# Designing a minibinder against a bacterial BrnT family toxin

Target, a BrnT family toxin or one domain of it: MCVGQVVFEWNNEKNAKNKKKHGVDFEEAITIFFNMPLRVVFDPDHSEKEDRYIAIGISIKSRTLVVVHCESEDGKLVRIISARKATKNEAKILLGE

Starting binder, 87 residues: RRRAPLLFLRIAKINAERAKTVEEARFVMESAIETLRFQAKNMPPEARRVAAEFLRTEEFTRFFSEMAKKYGPEFLDFWRRLKSLLQ

Here is the predicted structure of the unmutated complex.
């Protein structure tokens, strides 16, 4: 799925599992990248082949989500790994607290 | 080598380009600065250098020039502030 010059991709089976497990599909998850505020942190607990990031933001459904993703070297290709609702404490990170 | 988290800079550019008012564009830029400030706390020097080079590409140079032309010179200040966070 393309938004501007950024392409979002995911495994369809993982999307279905994520929706069943967490109540969040990846179509909703990518909307956090286009709403403000948005926070992104590096996830140090991943392999050398794949730099994972954790994004926290507000979805088009007005939910605060935590989205795990990988980025290409130039940031134009994004693979969604998982998504869920943020906890109350995680939502505070979004506000700078 | 760890890569810089460049997606949010591209997203900020897209959101600012889509803005309907200077107030929306300003909000996008302030949010991008806050995100980078948070990110920079944990960036190794190599990732900082890559991010700084990214902000100086023709793409971003043109973007900030056009935003300043459209909305005023404060957008050149946003560019300077982003770059300064990566020093």
């Amino acid at each position: 799925m393309c938004v501007g010059q950024v392409v979002f991709e995911w495994n369809n089976e993982k999307n279905a599992k994520n929706k069943k497990k967490h109540g969040v599909d990846f179509e909703e998850a990518i909307t956090i990248f286009f709403n403000m505020p948005l926070r992104v942190v590096f996830d140090p607990d991943h392999s050398e082949k794949e730099d994972r990031y954790i994004a926290i933001g507000i979805s088009i459904k007005s939910r605060t989500l935590v989205v795990v993703h990988c980025e290409s070297e130039d940031g134009k290709l994004v693979r969604i790994i998982s998504a869920r609702k943020a906890t109350k404490n995680e939502a505070k990170i979004l506000l700078g607290e | 080598r760890r890569r810089a988290p460049l997606l949010f800079l591209r997203i900020a550019k897209i959101n600012a380009e889509r803005a309907k008012t200077v107030e929306e564009a300003r909000f996008v830029m302030e949010s991008a600065i806050e995100t980078l400030r948070f990110q920079a706390k944990n960036m190794p020097p190599e990732a900082r250098r890559v991010a700084a080079e990214f902000l100086r590409t023709e793409e971003f140079t043109r973007f900030f020039s056009e935003m300043a032309k459209k909305y005023g010179p404060e957008f050149l200040d946003f560019w300077r502030r982003l770059k300064s966070l990566l020093q």

The target's site includes helical Phe33 and Phe34, a loop from Met36 to Leu38, and strands bearing Arg39 to Phe42, Tyr53 and Glu71. Target Val3, Val6, Asp51, Asp74 to Lys76 and Val78 extend it. The binder meets this surface mainly with its opening loop and helices 1 and 2.

Every structure and binding outcome here is computed rather than measured. Each candidate is made from, and compared with, the template, meaning the best design so far. Residues are the binder's unless assigned to the target.

## 1. A4Y+P5V

Problem: In the opening loop, Ala4 grazes target Tyr53 and Pro5 rests against it. What happens with tyrosine and valine there?

Solution: A predicted loss, with no reliable pose. Proline's rigidity may help shape the loop, but the two effects cannot be separated.

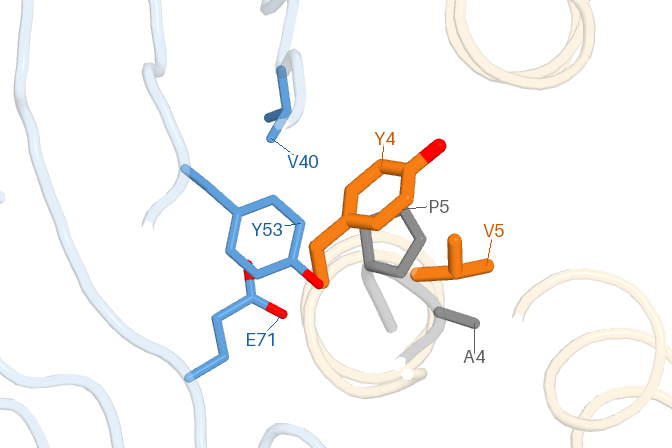
A4Y+P5V laid onto the template's pose, with old side chains gray, new ones orange, and target Val40, Tyr53 and Glu71 blue. In every panel, a dashed line is a polar contact in that particular model; the text follows the consensus of the predictions, so the two can differ.

## 2. A4N+R18G

Problem: Ala4 lies near target Tyr53, while Arg18 in helix 1 brushes target Val3, Gly4 and Phe34. Do such light contacts matter?

Solution: The pair is predicted to be harmful. No dependable pose emerges, perhaps because glycine loosens the helix.

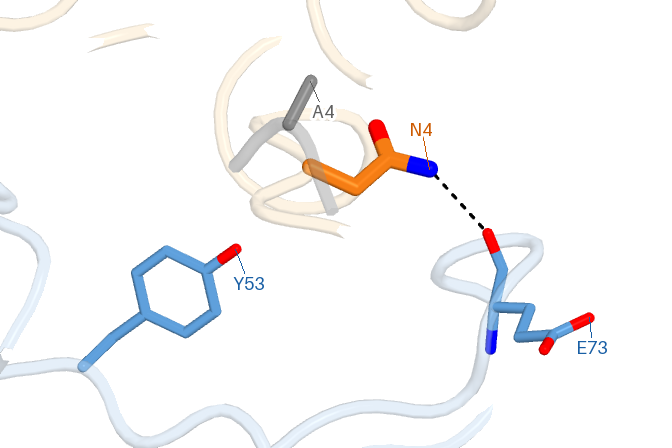
A4N beside target Tyr53 and Glu73.

## 3. R2H+F27Y

Problem: Loop residue Arg2 forms a salt bridge with target Asp51, and Phe27 in helix 2 lies against target Met36. How do histidine and tyrosine compare?

Solution: They are predicted to be harmless, and the template stays. His2 hardly reaches target Asp51 while Tyr27 keeps the methionine contact, suggesting the salt bridge is dispensable.

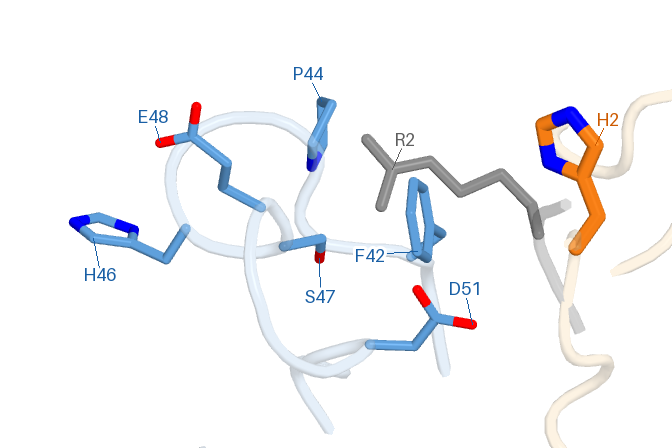
R2H near target Phe42, His46, Glu48 and Asp51.

## 4. R3M+E34F

Problem: Loop residue Arg3 makes backbone hydrogen bonds to target Asp51 and Tyr53 and touches target Glu73. Glu34 in helix 2 skims target Arg39. What if both become hydrophobic?

Solution: The candidate is less likely to bind, by the model, and its placement is uncertain. Each substitution removes a charge opposite to a target neighbor's, which may cost attraction.

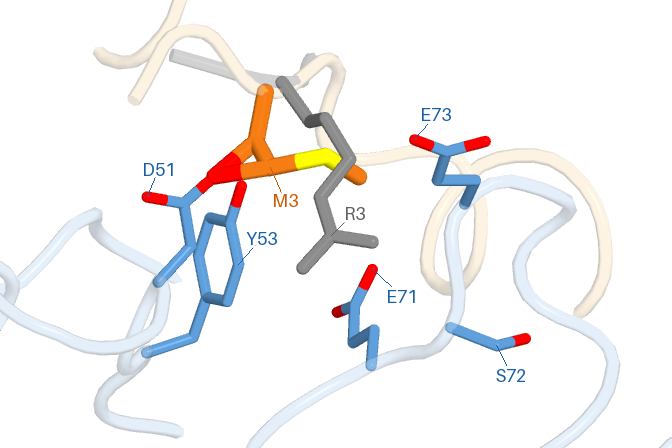
R3M with target Asp51, Tyr53 and Glu73.

## 5. E34W+F54N

Problem: Glu34 just reaches target Arg39, as Phe54 in helix 3 does target Asp74. What follows from adding one aromatic side chain and removing another?

Solution: The result is a predicted loss without a trustworthy pose. Phe54 may support the binder's own fold, or tryptophan may fit poorly.

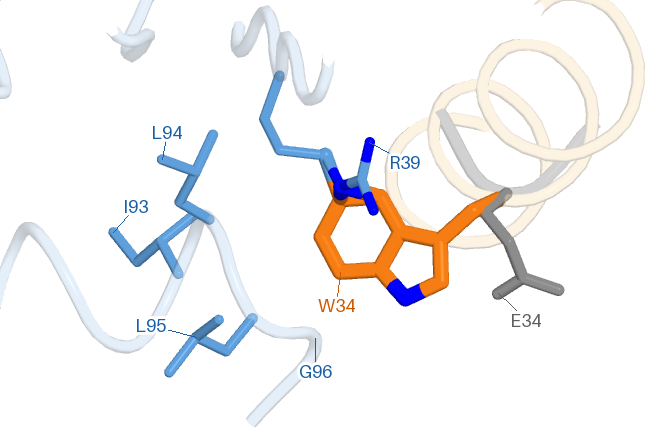
E34W near target Arg39, Ile93, Leu94 and Leu95.

## 6. T35N+N42G

Problem: In helix 2, Thr35 hydrogen-bonds to target Arg39 and the backbone of target Leu38, while Asn42 has no lasting target partner. How does this pair fare?

Solution: It brings a predicted gain and becomes the template. Asn35 keeps the backbone bond and lies against target Arg39, and Asn15 gains a bond to target Phe33's backbone. Gly42 makes no steady contact, so the longer amide at 35 is the likelier, though unproven, cause.

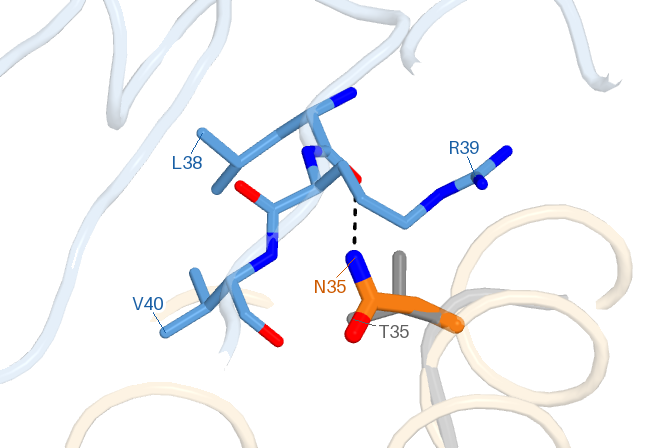
T35N beside target Leu38, Arg39 and Val40.

## 7. R10K+R18Y

Problem: Arg10 in helix 1 lies against target Val6, Gly75 and like-charged Lys76, and hydrogen-bonds to target Asp74's backbone. Arg18 brushes target Val3 and Phe34. What do lysine and tyrosine do?

Solution: They cause a large predicted loss, leaving the pose unresolved. Lysine keeps the charge, so arginine's reach and hydrogen bonding may matter, although Tyr18 could share the blame.

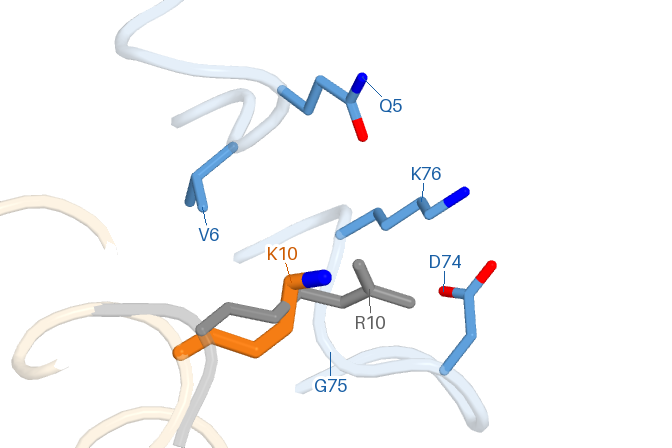
R10K among target Val6, Asp74, Gly75 and Lys76.

## 8. R10I+R18K

Problem: Isoleucine removes Arg10's charge beside target Lys76, while lysine keeps the charge of peripheral Arg18. How does that balance out?

Solution: Binding is less likely, by the model, which settles on no pose. Isoleucine's side chain cannot hydrogen-bond to target Asp74, a plausible cost.

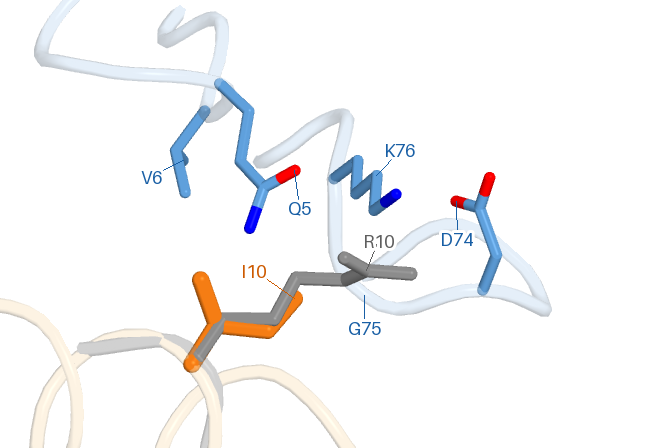
R10I with target Val6, Asp74, Gly75 and Lys76.

## 9. R10Y+F27W

Problem: Arg10 bonds to target Asp74, and Phe27 touches target Met36. What do bulky aromatics offer here?

Solution: They are predicted to be harmful. Either ring might crowd its site, but there is no reliable pose to confirm it.

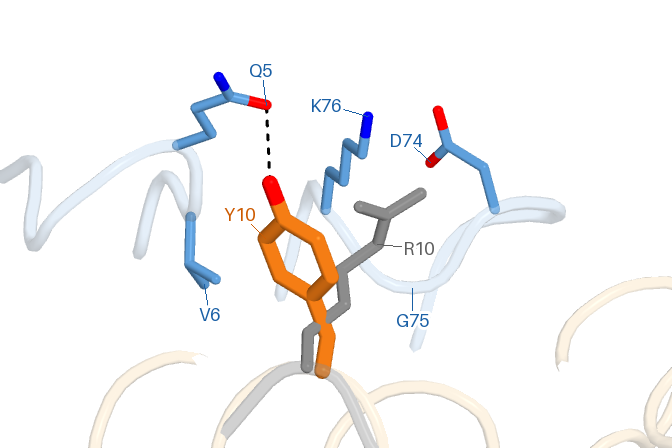
R10Y near target Val6, Asp74, Gly75 and Lys76.

## 10. R2G+L6Y

Problem: In this template Arg2 touches target Phe42, and Leu6 in helix 1 touches target Asp74. What if one shrinks and the other grows?

Solution: The prediction is essentially unchanged, so the template stays. Gly2 loses its contact and Tyr6 still meets target Asp74, suggesting some freedom at both positions.

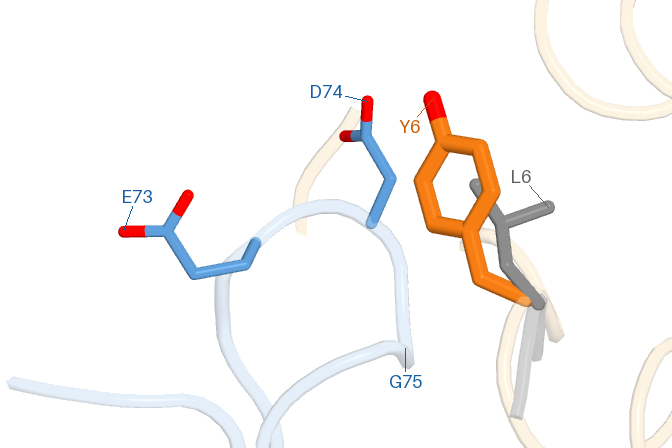
L6Y beside target Glu73, Asp74 and Gly75.

## 11. Q39L+R48K

Problem: Gln39 in helix 2 touches target Val40 and hydrogen-bonds to its backbone. Arg48 in helix 3 has no steady target partner. What comes of leucine and lysine?

Solution: A large predicted gain makes this the template. Leu39 nestles against target Val40, Val41 and Tyr53, while Lys48 stays unengaged. Pro5 regains target Tyr53, and Leu6 its backbone bond to target Glu71. Covering this hydrophobic patch probably outweighs the lost hydrogen bond, though Q39L is not tested alone.

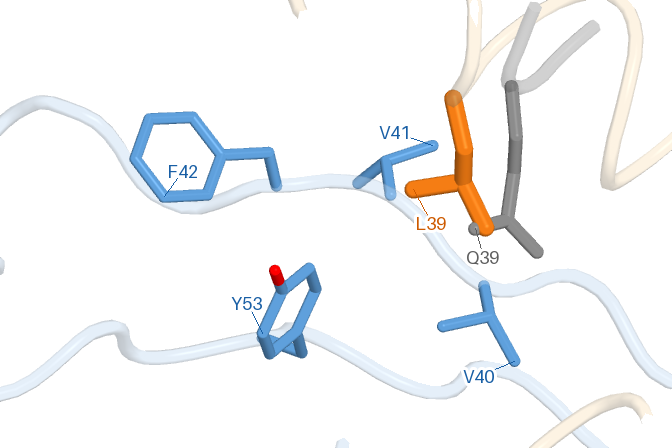
Q39L with target Val40, Val41, Phe42 and Tyr53.

## 12. E34Y+N35F

Problem: Glu34 skims target Arg39, while Asn35 now hydrogen-bonds to that arginine and the backbones of target Leu38 and Val40. How do two aromatic rings compare?

Solution: The candidate is far less likely to bind, by the model, and lacks a convincing pose. Phenylalanine cannot supply the amide's hydrogen bonds, which probably contributes.

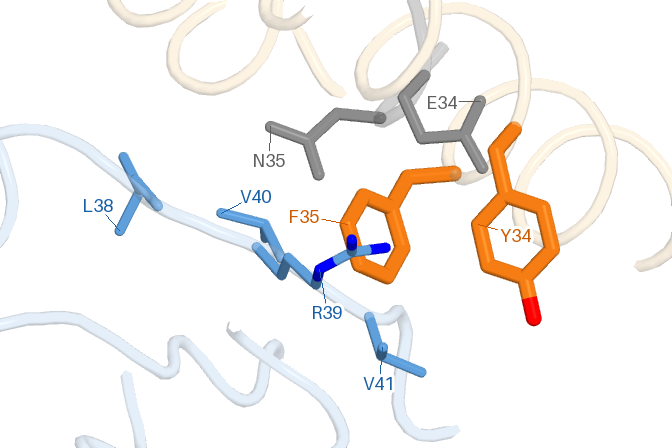
E34Y+N35F beside target Leu38, Arg39, Val40 and Val41.

## 13. R2P+I11A

Problem: Arg2 contacts target Phe42 and Asp51, and Ile11 in helix 1 sits against target Phe33 and Phe34. What do smaller residues do?

Solution: They are predicted to be very harmful. Pro2 disengages and Ala11 reaches only target Phe34. Despite new contacts elsewhere, Ile14 loses target Val3 and Asn15 its bond to target Phe33. Since position 2 tolerates histidine and glycine, lost hydrophobic bulk at 11 is the likelier cause.

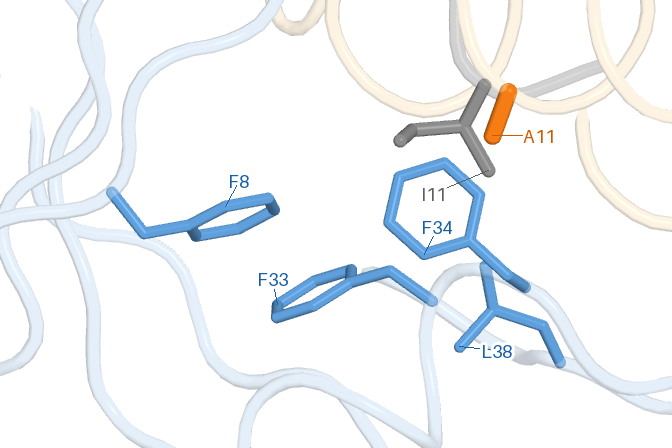
I11A among target Phe8, Phe33, Phe34 and Leu38.

## 14. R2Y+E34S

Problem: Arg2 meets target Phe42 and Asp51, and Glu34 grazes target Arg39. What changes with tyrosine and serine?

Solution: A predicted loss follows. Tyr2 keeps only target Phe42, which Met43 also reaches, and Ser34 hydrogen-bonds to target Arg39. However, Val28 loses target Met36 and Leu39 loses target Tyr53, packing that may be worth more.

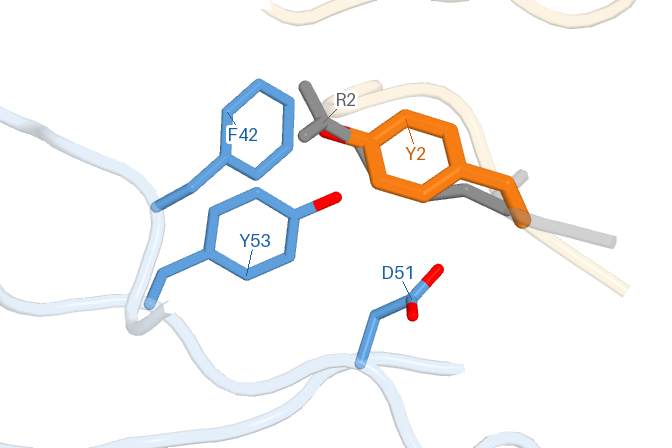
R2Y with target Phe42, Asp51 and Tyr53.

## 15. R3H+R10E

Problem: Arg3 has a backbone bond to target Asp51 and touches target Glu73, while Arg10 sits beside positive target Lys76. What about histidine and a charge reversal?

Solution: The predicted loss is large. His3 only brushes target Asp51 and Tyr53, and Glu10 retains just target Val6. Glu59 instead forms a salt bridge with target Lys76, apparently too little to replace the arginines' contacts.

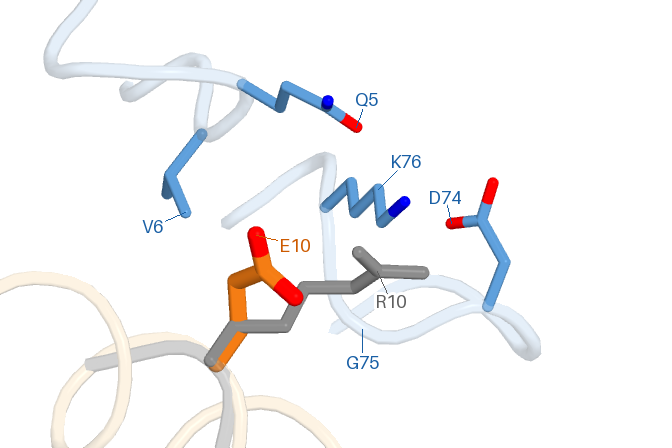
R10E near target Val6, Asp74, Gly75 and Lys76.

## 16. N35T+F38R

Problem: Asn35 bonds along target Leu38 to Val40, and Phe38 in helix 2 leans on target Arg39. How do threonine and arginine fare?

Solution: They are predicted to be harmful. Thr35 merely touches target Val40, Arg38 lies against like-charged target Arg39, and Ile14 loses target Val3. Missing hydrogen bonds and repulsion may both contribute.

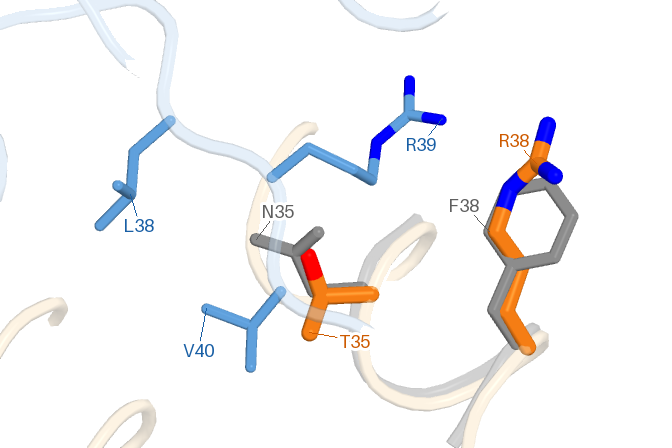
N35T+F38R beside target Leu38, Arg39 and Val40.

## 17. R10Q+I11L

Problem: Arg10 spans target Val6 and Asp74 to Lys76, while Ile11 covers target Phe33 and Phe34. What do these milder substitutions do?

Solution: Binding becomes much less likely, by the model. Gln10 touches only target Lys76, Leu11 keeps both rings, and Ile14 loses target Val3. Arginine's missing contacts seem the main cost, though leucine's shape could matter.

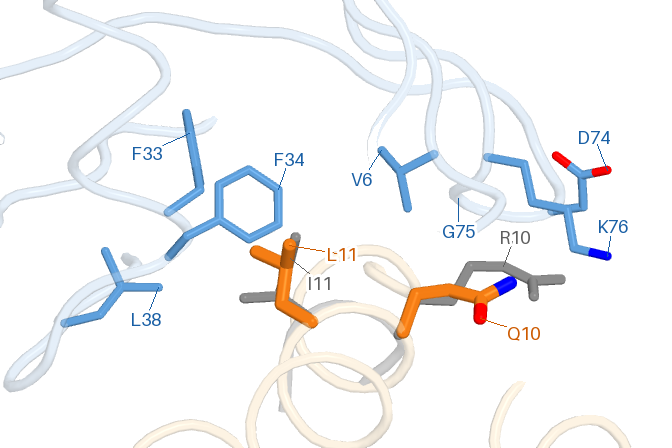
R10Q+I11L with target Val6, Phe33, Phe34, Asp74 and Lys76.

## 18. L6P+I14F

Problem: In helix 1, Leu6 makes a backbone bond to target Glu71 and touches target Asp74, while Ile14 meets target Val3 and Phe34. What follows with proline and phenylalanine?

Solution: A large predicted loss, with no settled pose. Proline lacks the backbone NH that probably bonds to the glutamate, and Phe14 may be too bulky.

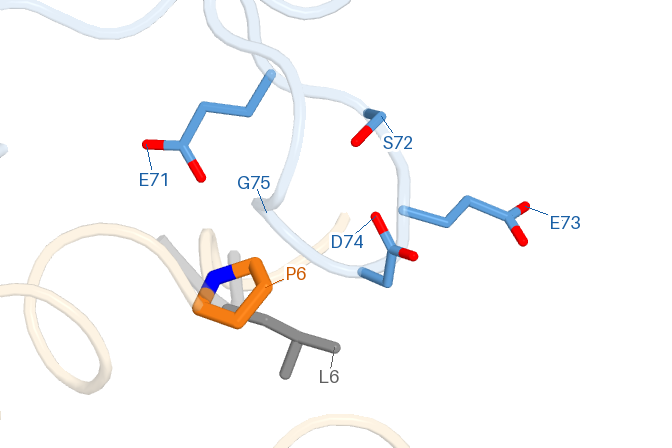
L6P near target Glu71, Glu73 and Asp74.

## 19. L7S+S31N

Problem: Leu7 in helix 1 contacts target Val6, Val78 and Glu71, with a backbone bond to the last. Ser31 in helix 2 bonds to target Leu38's backbone. How do serine and asparagine compare?

Solution: They are predicted to be helpful and are kept. Ser7 retains the backbone bond, adds a side-chain bond to target Glu71 and touches target Gly75. Asn31 keeps its bond and, like Asn15, reaches target Met36, while Ile14 gains target Val6. The hydroxyl may suit the glutamate, but either substitution could be responsible.

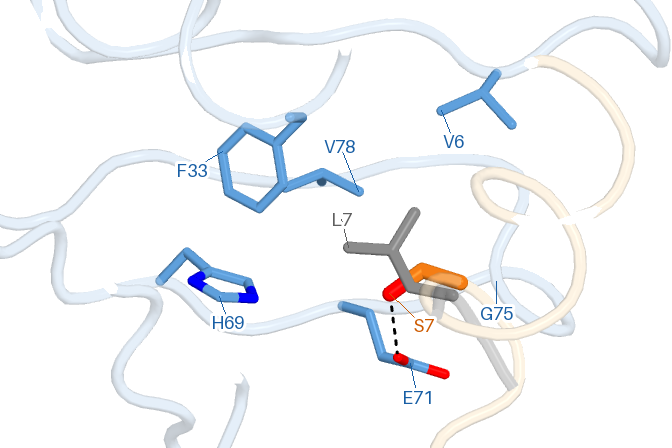
L7S among target Val6, Glu71, Gly75 and Val78.

## What this target wants

The best design, a large predicted gain over the start with a confidently modelled interface, carries L7S+S31N+T35N+Q39L+N42G+R48K.

Final sequence: RRRAPLSFLRIAKINAERAKTVEEARFVMENAIENLRFLAKGMPPEAKRVAAEFLRTEEFTRFFSEMAKKYGPEFLDFWRRLKSLLQ

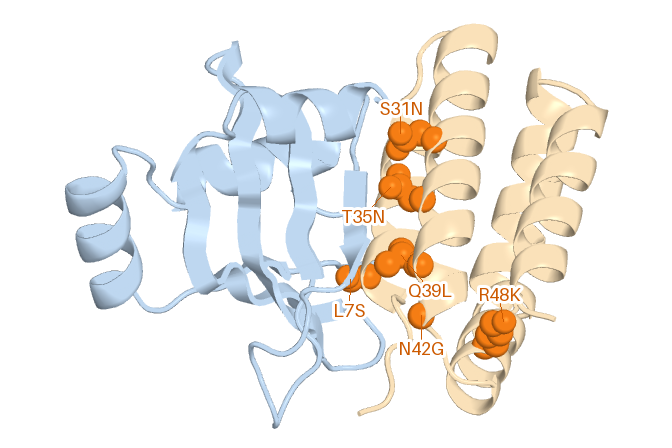
The final complex, with the target pale blue, the binder pale orange and substituted side chains as orange spheres.

Because substitutions come in pairs, single-position preferences remain inferences. On helix 1, the predictions favor backbone hydrogen bonds from positions 6 and 7 to target Glu71, reinforced by Ser7. They also favor Arg10 reaching target Asp74's backbone, and hydrophobic Ile11 and Ile14 over the patch formed by target Phe33, Phe34, Val3 and Val6.

On helix 2, they favor amides at 31 and 35 bonding to the target backbone at Leu38 and Val40. Around these sit an aromatic residue at 27 against target Met36, Phe38 against target Arg39, and Leu39 against target Val40 to Phe42 and Tyr53.

The predictions argue against replacing Arg3, Arg10 or Glu34, shrinking Ile11, and placing proline at 6, an aromatic ring at 35 or a positive charge at 38.